Interviewer: The target is an MFS transporter, or possibly one domain of it: MAPHYFDPDPAAPSRAATVTLVLPDLHLRLDTDRGVFSPDRVDLGTRILLETVPPPPDRGTLLDLGCGYGPIALTMARRAPHAAVVGVDTNRRALDLARRNAAANGVANASFHAAPAAGNPPQPGSPLAGPFAALWSNPPIRIGKQALHALLAIWLSRLEEGAHAHLVVHKHLGADSLHRWLEETGRPTERVASRAGYRILRTTHHA

The starting binder is: GMSPEEREEQREDVRQKRELSREDMDQIRASTPDPRERRRRERNLRQSMRRDLRILFPSLSDEEFEEVMRGLR

Here is the predicted structure of the unmutated complex.
């Protein structure tokens, strides 16, 4: 019970919140927290990603980079019941929420892990080592461009040969710059959708 | 200085964002039976939309911004 216990002094009675993610193929009811993400809806970039991209491979290991309270990872897990889905984030409260959300939605093929220290690759043999058959992400653009590129270089290099990553970024938050950087670093990239100013970029890993 | 094509793209992007936010508002109203909690969630969603519009569409005039917010109601 300790990881799920709320503060006995509920200084913010509206801290806990529940949002529903409604997609054409599935529904998820997700607990959130004011200190984690948007308390009243799934992030629109995340929603657009999940409404737009085709199902991931139903095999191997799939990665949600920056998983938060789990909307992307849990969707991947429902769409690919024979794959193992791994969510990674730096925010341990978010990871605890993601684990509770997996249980509450009957998802058994997803696990959630703390990211390695910034700039470090995952440890060999860990659940985060890869290789990954797919990577989906609403990446943490707030960390700044150079830190974002370093983060992506670590995780994109762990995709299987020829596998895809799908990234959602708003055009006014650096989508064109990210697209150019991916191309310049040898990762063929295309914009597969644009909706409400959010760009969905599909990038392909080649060793 | 946006081009005419860029202005049209922005208008469509804003329209789509408003439509998605209206769907979120409808879901809040359908799923939140307590009137006090529902009004709180509605206010939070409107505030989030205001912030998003300023961050994601910085070239909107104040008049355009307010027109979009009226359309969310």

Designer: Every structure and binding outcome here comes from computation, not measurement.

Interviewer: With the starting binder as our reference, do p.Asp13Glu and p.Ile55Tyr weaken or strengthen the association?

Designer: They weaken it greatly in the prediction, leaving no reliable placement. In the reference, binder Asp13 forms a salt bridge with target Lys171, rests against Ala196 and Gly197, and hydrogen-bonds to the Gly197 backbone. Glutamate keeps the charge but may be too long for that arrangement. Binder Ile55 only grazes target Leu173, though the bulkier tyrosine could also contribute.

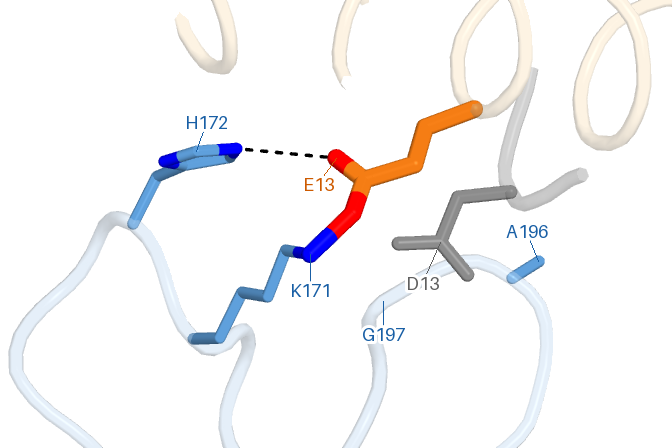
Binder p.Asp13Glu near target Lys171, His172, Ala196 and Gly197, with the old side chain gray, the new one orange and target residues blue. These views use one predicted model apiece and draw its polar contacts as dashes; the text follows the consensus of the predictions, so the two can differ.

Interviewer: How is binding affected by p.Leu20Pro with p.Arg41Glu?

Designer: Very negatively, by prediction, and the binder's position becomes uncertain. Binder Leu20 lies against target Ile48 and Arg195, and proline probably disrupts its helix. Binder Arg41 hydrogen-bonds to the target's Thr18 backbone and pairs with Asp40, which glutamate would be expected to repel.

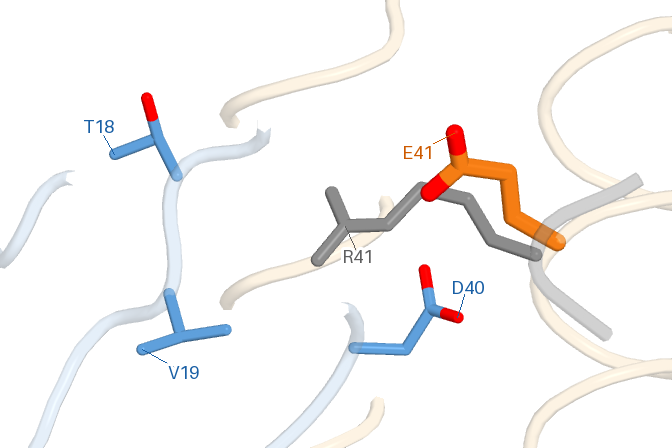
Binder p.Arg41Glu, overlaid on the reference pose, near target Thr18, Val19 and Asp40.

Interviewer: Where does the design with p.Glu9Asp and p.Asn44Tyr land relative to the reference?

Designer: Far below it in predicted binding, without a dependable complex. Binder Glu9 forms a salt bridge with target Lys171, which the shorter aspartate may struggle to reach. Binder Asn44 hydrogen-bonds to target Asp40, where a tyrosine ring may not fit.

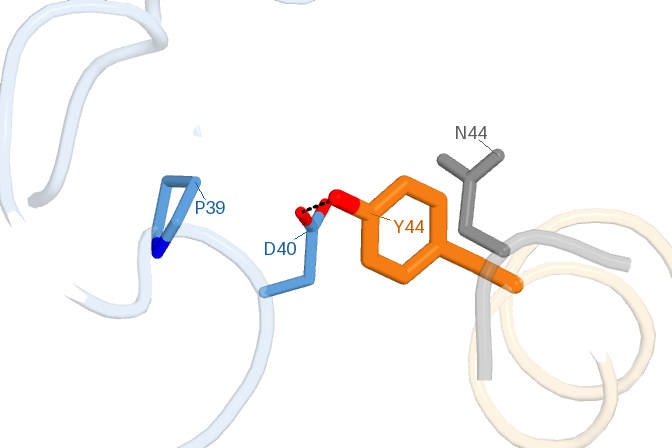
Binder p.Asn44Tyr beside target Pro39 and Asp40.

Interviewer: What verdict would you give p.Leu53Phe with p.Val68Leu?

Designer: Neutral; predicted binding is about flat, so the reference stays. Neither binder position touches the target consistently, before or after. The hydrogen bond from binder Ser21 to target Arg41 disappears, apparently at little cost.

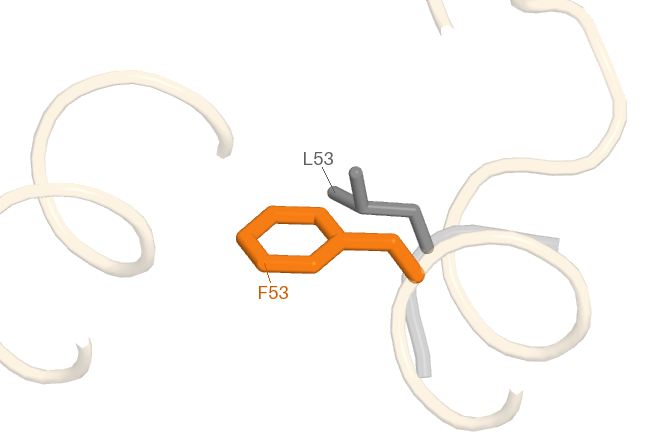
Binder p.Leu53Phe, with no target residue close enough to draw.

Interviewer: Is binding preserved, improved or reduced following p.Leu20Ser and p.Leu56Phe?

Designer: Reduced, in the model. Binder Ser20 touches target Leu44 and hydrogen-bonds to Arg47, but gives up leucine's contact with Ile48 and Arg195. Binder Phe56 stays against target His170 and Leu173, adding a backbone hydrogen bond with His172. Elsewhere, binder Glu23 loses its salt bridge to target Arg47. Less nonpolar coverage at position 20 is one plausible cause.

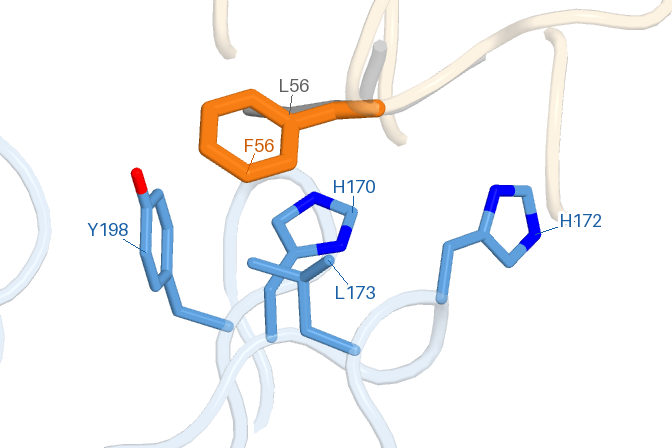
Binder p.Leu56Phe among target His170, His172, Leu173 and Tyr198.

Interviewer: Sort p.Ile28Val with p.Arg40Met into a bin: stronger binder, weaker binder or no change.

Designer: No real change is predicted, so neither is kept. Binder Ile28 only brushes target Asp40, and valine loses that contact. Binder Met40 removes a positive charge near target Arg34 and just reaches Arg15. Relieving that repulsion might seem useful, but the pair shows no benefit.

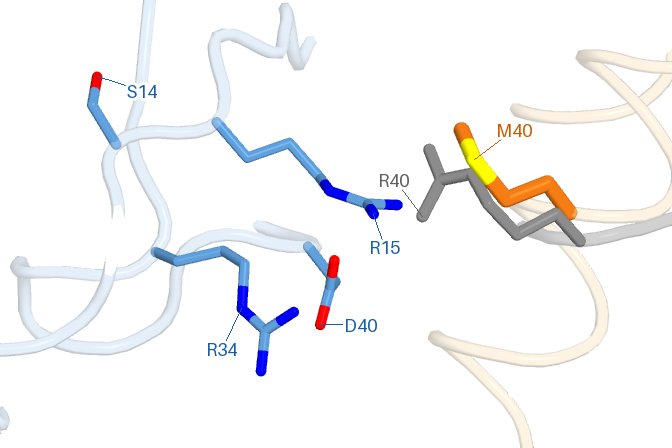
Binder p.Arg40Met near target Ser14, Arg15, Arg34 and Asp40.

Interviewer: Do p.Ile55Glu and p.Val68Thr weaken or strengthen the association?

Designer: They are predicted to strengthen it, and this design becomes the reference. Binder position 55 trades slight contact with target Leu173 for slight contacts with His170, His172 and Tyr198, while position 68 stays off the interface. Binder Lys17 also shifts from target Leu44 and the like-charged Arg41 to hydrogen-bond with the Ala196 backbone. That shift, or extra negative charge facing a basic surface, may help, but neither swap can be credited alone.

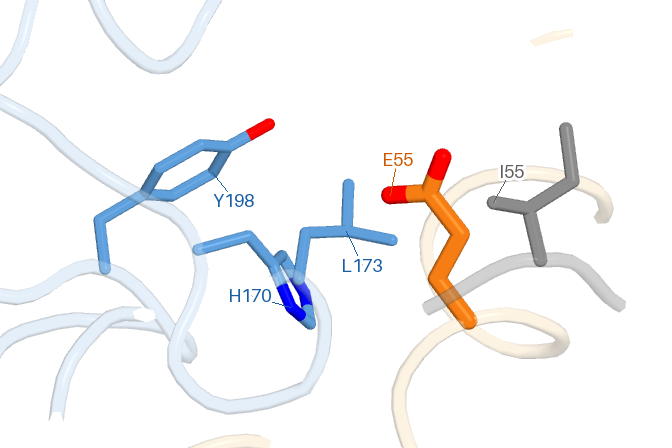
Binder p.Ile55Glu near target His170, Leu173 and Tyr198.

Interviewer: How is binding affected by p.Leu20Phe with p.Glu23Asn?

Designer: It isn't, really, according to the prediction, and the reference stands. Binder Leu20 now sits on target Leu44 and Ile48, and phenylalanine extends that contact to Arg47 and Glu51. Binder Asn23 abandons the salt bridge with target Arg47, and binder Asp24 loses its own with target Arg41. Broader packing may offset the lost charge pairs.

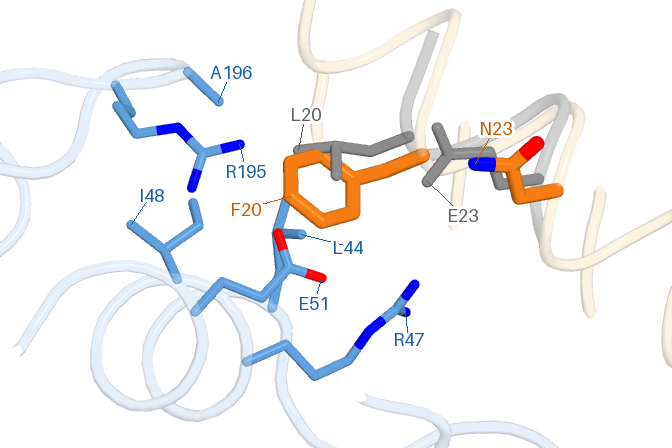
Binder p.Leu20Phe and p.Glu23Asn near target Leu44, Arg47, Ile48, Glu51, Arg195 and Ala196.

Interviewer: Where do p.Glu23His and p.Pro58His land relative to the reference?

Designer: Below it in computed binding. Binder His23 merely skims target Arg47, where glutamate made a salt bridge. Binder His58 keeps proline's contact with target His172 and adds a hydrogen bond. The missing charge pair or a less rigid loop may outweigh that addition.

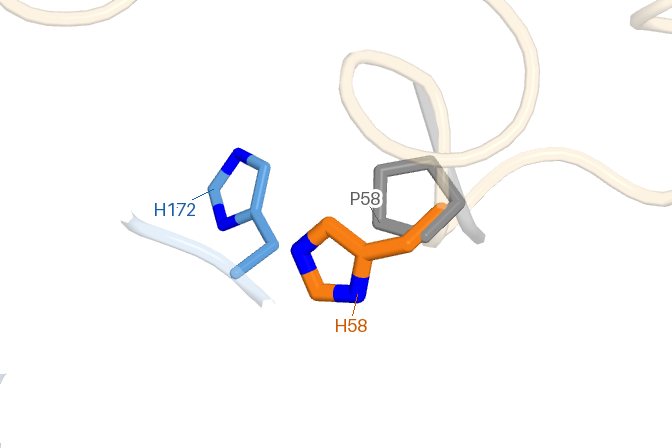
Binder p.Pro58His beside target His172.

Interviewer: What is your verdict on p.Gln16Ala with p.Leu45Met?

Designer: Unfavourable; predicted binding goes down. Binder Gln16 lies along target Arg195 and Ala196 and hydrogen-bonds to the Ala196 backbone, whereas alanine only touches Ala196. Binder Met45 adds target Asp40 to leucine's contact with target Arg41, but binder Asn44 loses its bond to Asp40. The extra packing probably cannot replace those hydrogen bonds.

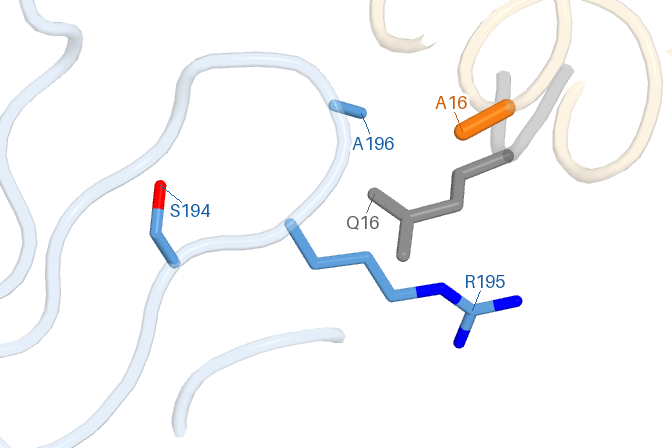
Binder p.Gln16Ala near target Ser194, Arg195 and Ala196.

Interviewer: Following p.Leu20Tyr and p.Arg41Asn, is binding preserved, improved or reduced?

Designer: Reduced, the prediction says. Binder Tyr20 keeps target Leu44 and Ile48, reaches Arg47, Arg195 and Ala196, and hydrogen-bonds to Glu51. But binder Asn41 loses arginine's hold on target Thr18 and Asp40, and binder Glu9 parts from target Lys171. Since a ring at position 20 was tolerated earlier, I suspect the loss of arginine.

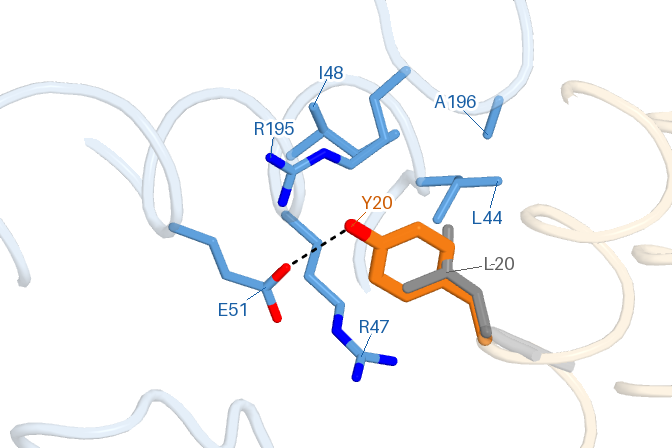
Binder p.Leu20Tyr among target Leu44, Arg47, Ile48, Glu51, Arg195 and Ala196.

Interviewer: Which bin takes p.Glu9Arg with p.Gln16Tyr: stronger, weaker or no change?

Designer: A much weaker predicted binder, with no trustworthy docking. In this reference, binder Glu9 pairs with target Lys171 and Arg199, both of which should repel arginine. Tyrosine at binder position 16 also replaces the amide that bonds to the target's Ala196 backbone and may crowd that loop.

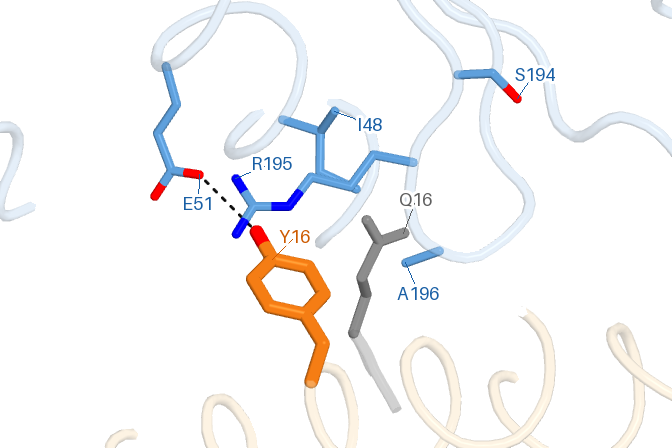
Binder p.Gln16Tyr near target Ile48, Glu51, Ser194, Arg195 and Ala196.

Interviewer: Do p.Asp13Val and p.Ser48Glu weaken or strengthen the association?

Designer: They weaken it sharply in the model, which settles on no clear arrangement. Valine at binder position 13 can supply neither the charge for target Lys171 nor a side-chain hydrogen bond to Gly197. Binder Ser48 only grazes target Arg41, so glutamate's share of the loss is unclear.

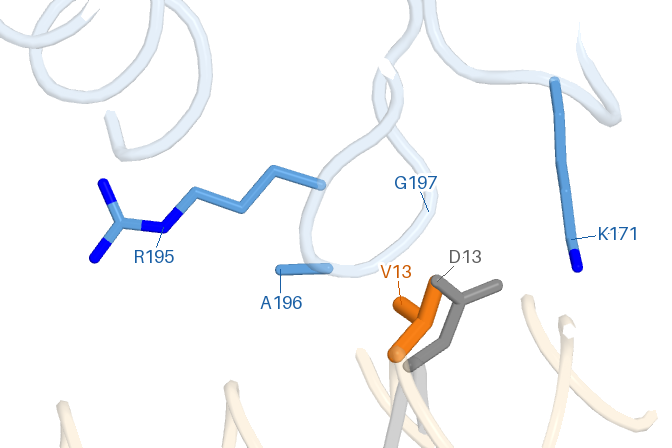
Binder p.Asp13Val, overlaid on the reference pose, near target Lys171, Arg195, Ala196 and Gly197.

Interviewer: How is binding affected by p.Asp13Leu with p.Glu55Gln?

Designer: Very negatively, as computed, and again the placement is unreliable. Binder Glu55 has only light contacts around target His170, and glutamine keeps its shape while dropping the charge. The common thread is binder Asp13: designs with glutamate, valine or leucine there all fall steeply. That suggests both length and charge matter, though each came with another swap.

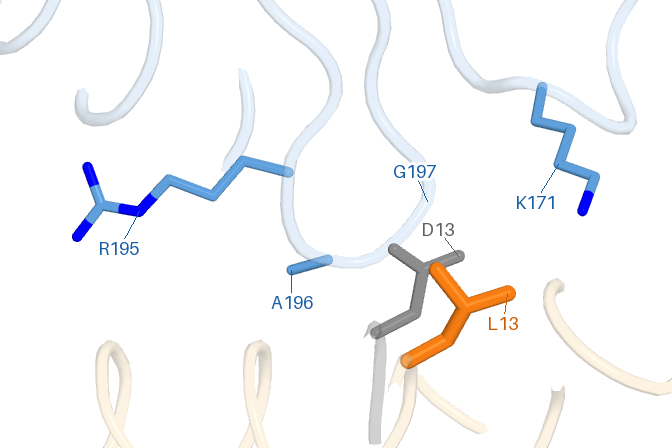
Binder p.Asp13Leu near target Lys171, Arg195, Ala196 and Gly197.

Interviewer: Where does p.Leu20Val with p.Arg41Gln land relative to the reference?

Designer: Far below it in predicted binding. Binder Val20 keeps target Leu44 but loses Ile48, and binder Gln41 makes no lasting contact in place of arginine's bonds to target Thr18 and Asp40. The drop exceeds that of the Tyr20 and Asn41 design, perhaps because packing at position 20 now shrinks too.

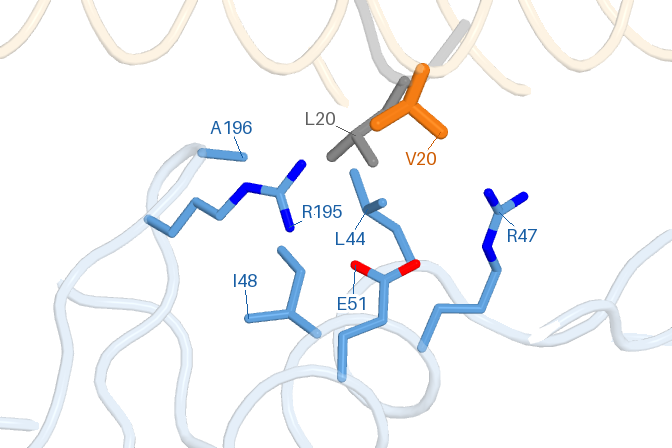
Binder p.Leu20Val near target Leu44, Arg47, Ile48, Glu51, Arg195 and Ala196.

Interviewer: What verdict would you give p.Glu9Leu with p.Gln27Met?

Designer: Strongly unfavourable; predicted binding falls and no credible complex emerges. Leucine cannot replace binder Glu9's salt bridges with target Lys171 and Arg199, while binder Gln27 only brushes target Thr20 and Val22. With aspartate and arginine also faring badly in their pairs, position 9 seems to need both negative charge and reach.

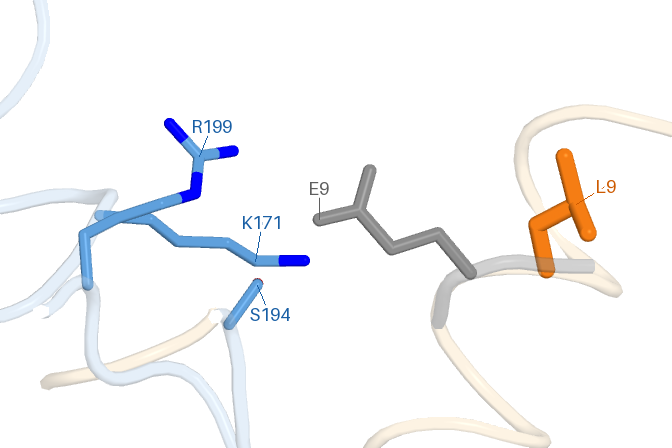
Binder p.Glu9Leu, overlaid on the reference pose, near target Lys171, Ser194 and Arg199.

Interviewer: Is binding preserved, improved or reduced following p.Lys17Ala and p.Ser48Thr?

Designer: Improved, by prediction, so this becomes the reference. Binder Thr48 hydrogen-bonds to target Ser38 and Asp40, where serine only skimmed target Arg41. Binder Ala17 gives up lysine's hydrogen bond to target Ala196, but removes a positive charge facing a basic surface and suits a helix. Binder Ser21 regains its bond to target Arg41, and binder Asn44 and Leu56 settle against target Asp40 and His170, respectively. Either swap or both could be responsible.

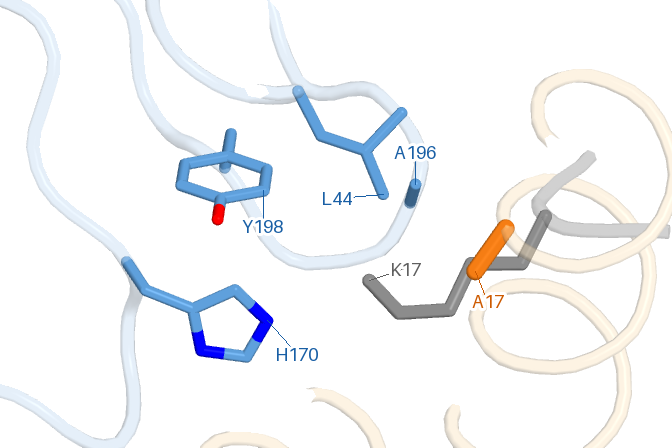
Binder p.Lys17Ala near target Leu44, His170, Ala196 and Tyr198.

Interviewer: Sort p.Leu20Lys with p.Asp24Gly: stronger, weaker or no change?

Designer: Much weaker in the prediction, with the binding position left in doubt. Lysine puts a positive charge where binder Leu20 nestles among target Leu44, Arg47, Ile48 and Arg195. Glycine removes binder Asp24's salt bridges with target Arg41 and Arg47, and may loosen the helix.

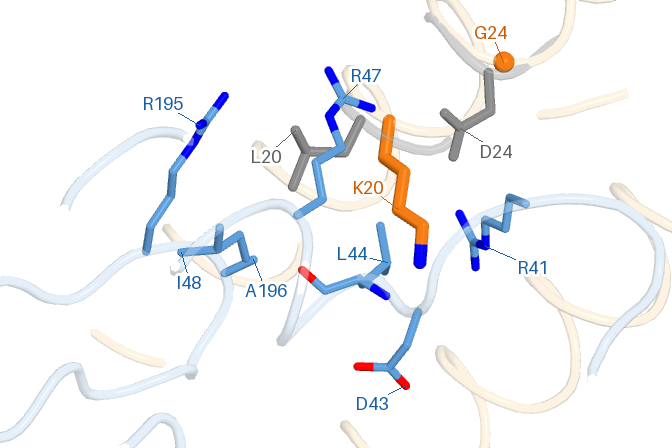
Binder p.Leu20Lys and p.Asp24Gly, overlaid on the reference pose, near target Arg41, Asp43, Leu44, Arg47, Ile48, Arg195 and Ala196.

Interviewer: Which design comes out best overall?

Designer: The one carrying p.Lys17Ala, p.Ser48Thr, p.Ile55Glu and p.Val68Thr. It is predicted to bind far better than the start, with a confidently modelled interface. Its sequence is: GMSPEEREEQREDVRQARELSREDMDQIRASTPDPRERRRRERNLRQTMRRDLRELFPSLSDEEFEETMRGLR

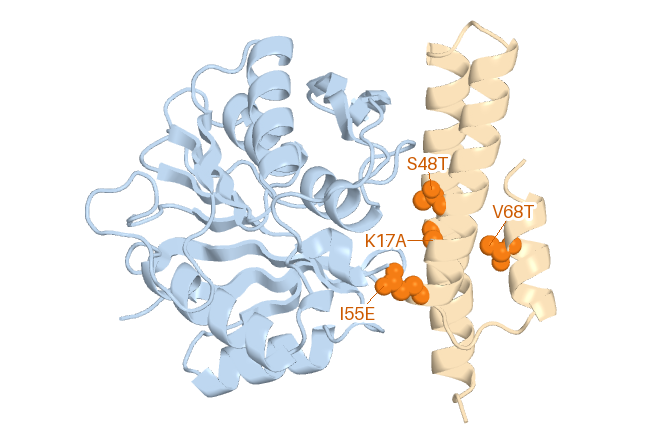
The final complex, with the target pale blue, the binder pale orange and side chains that differ from the start as orange spheres.

Interviewer: What does this target want from a binder?

Designer: The predictions favor acidic side chains facing its basic surface. On the binder's first helix, that means Glu9 and Asp13 at target Lys171, Asp24 at target Arg41 and Arg47, and, less strictly, Glu23 at Arg47. Binder Gln16 supplies an amide for the target's Ala196 backbone. Position 20 suits leucine, or possibly phenylalanine, over target Leu44 and Ile48, and position 17 can be small and uncharged.

On the second helix, they favor binder Arg41 reaching target Thr18, and compact polar Asn44 and Thr48 around target Asp40. Binder Leu45 and Asp52 meet target Arg41, and Glu55 pairs with target Arg142 in the final model. Binder Leu56, Phe57 and Pro58 give nonpolar cover to target His170, His172 and Leu173.

They discourage replacing binder Glu9, Asp13 or Arg41, even with another acid at 9 or 13, and putting small, charged or helix-breaking residues at position 20. Because the swaps all come in pairs, each of these preferences remains an inference.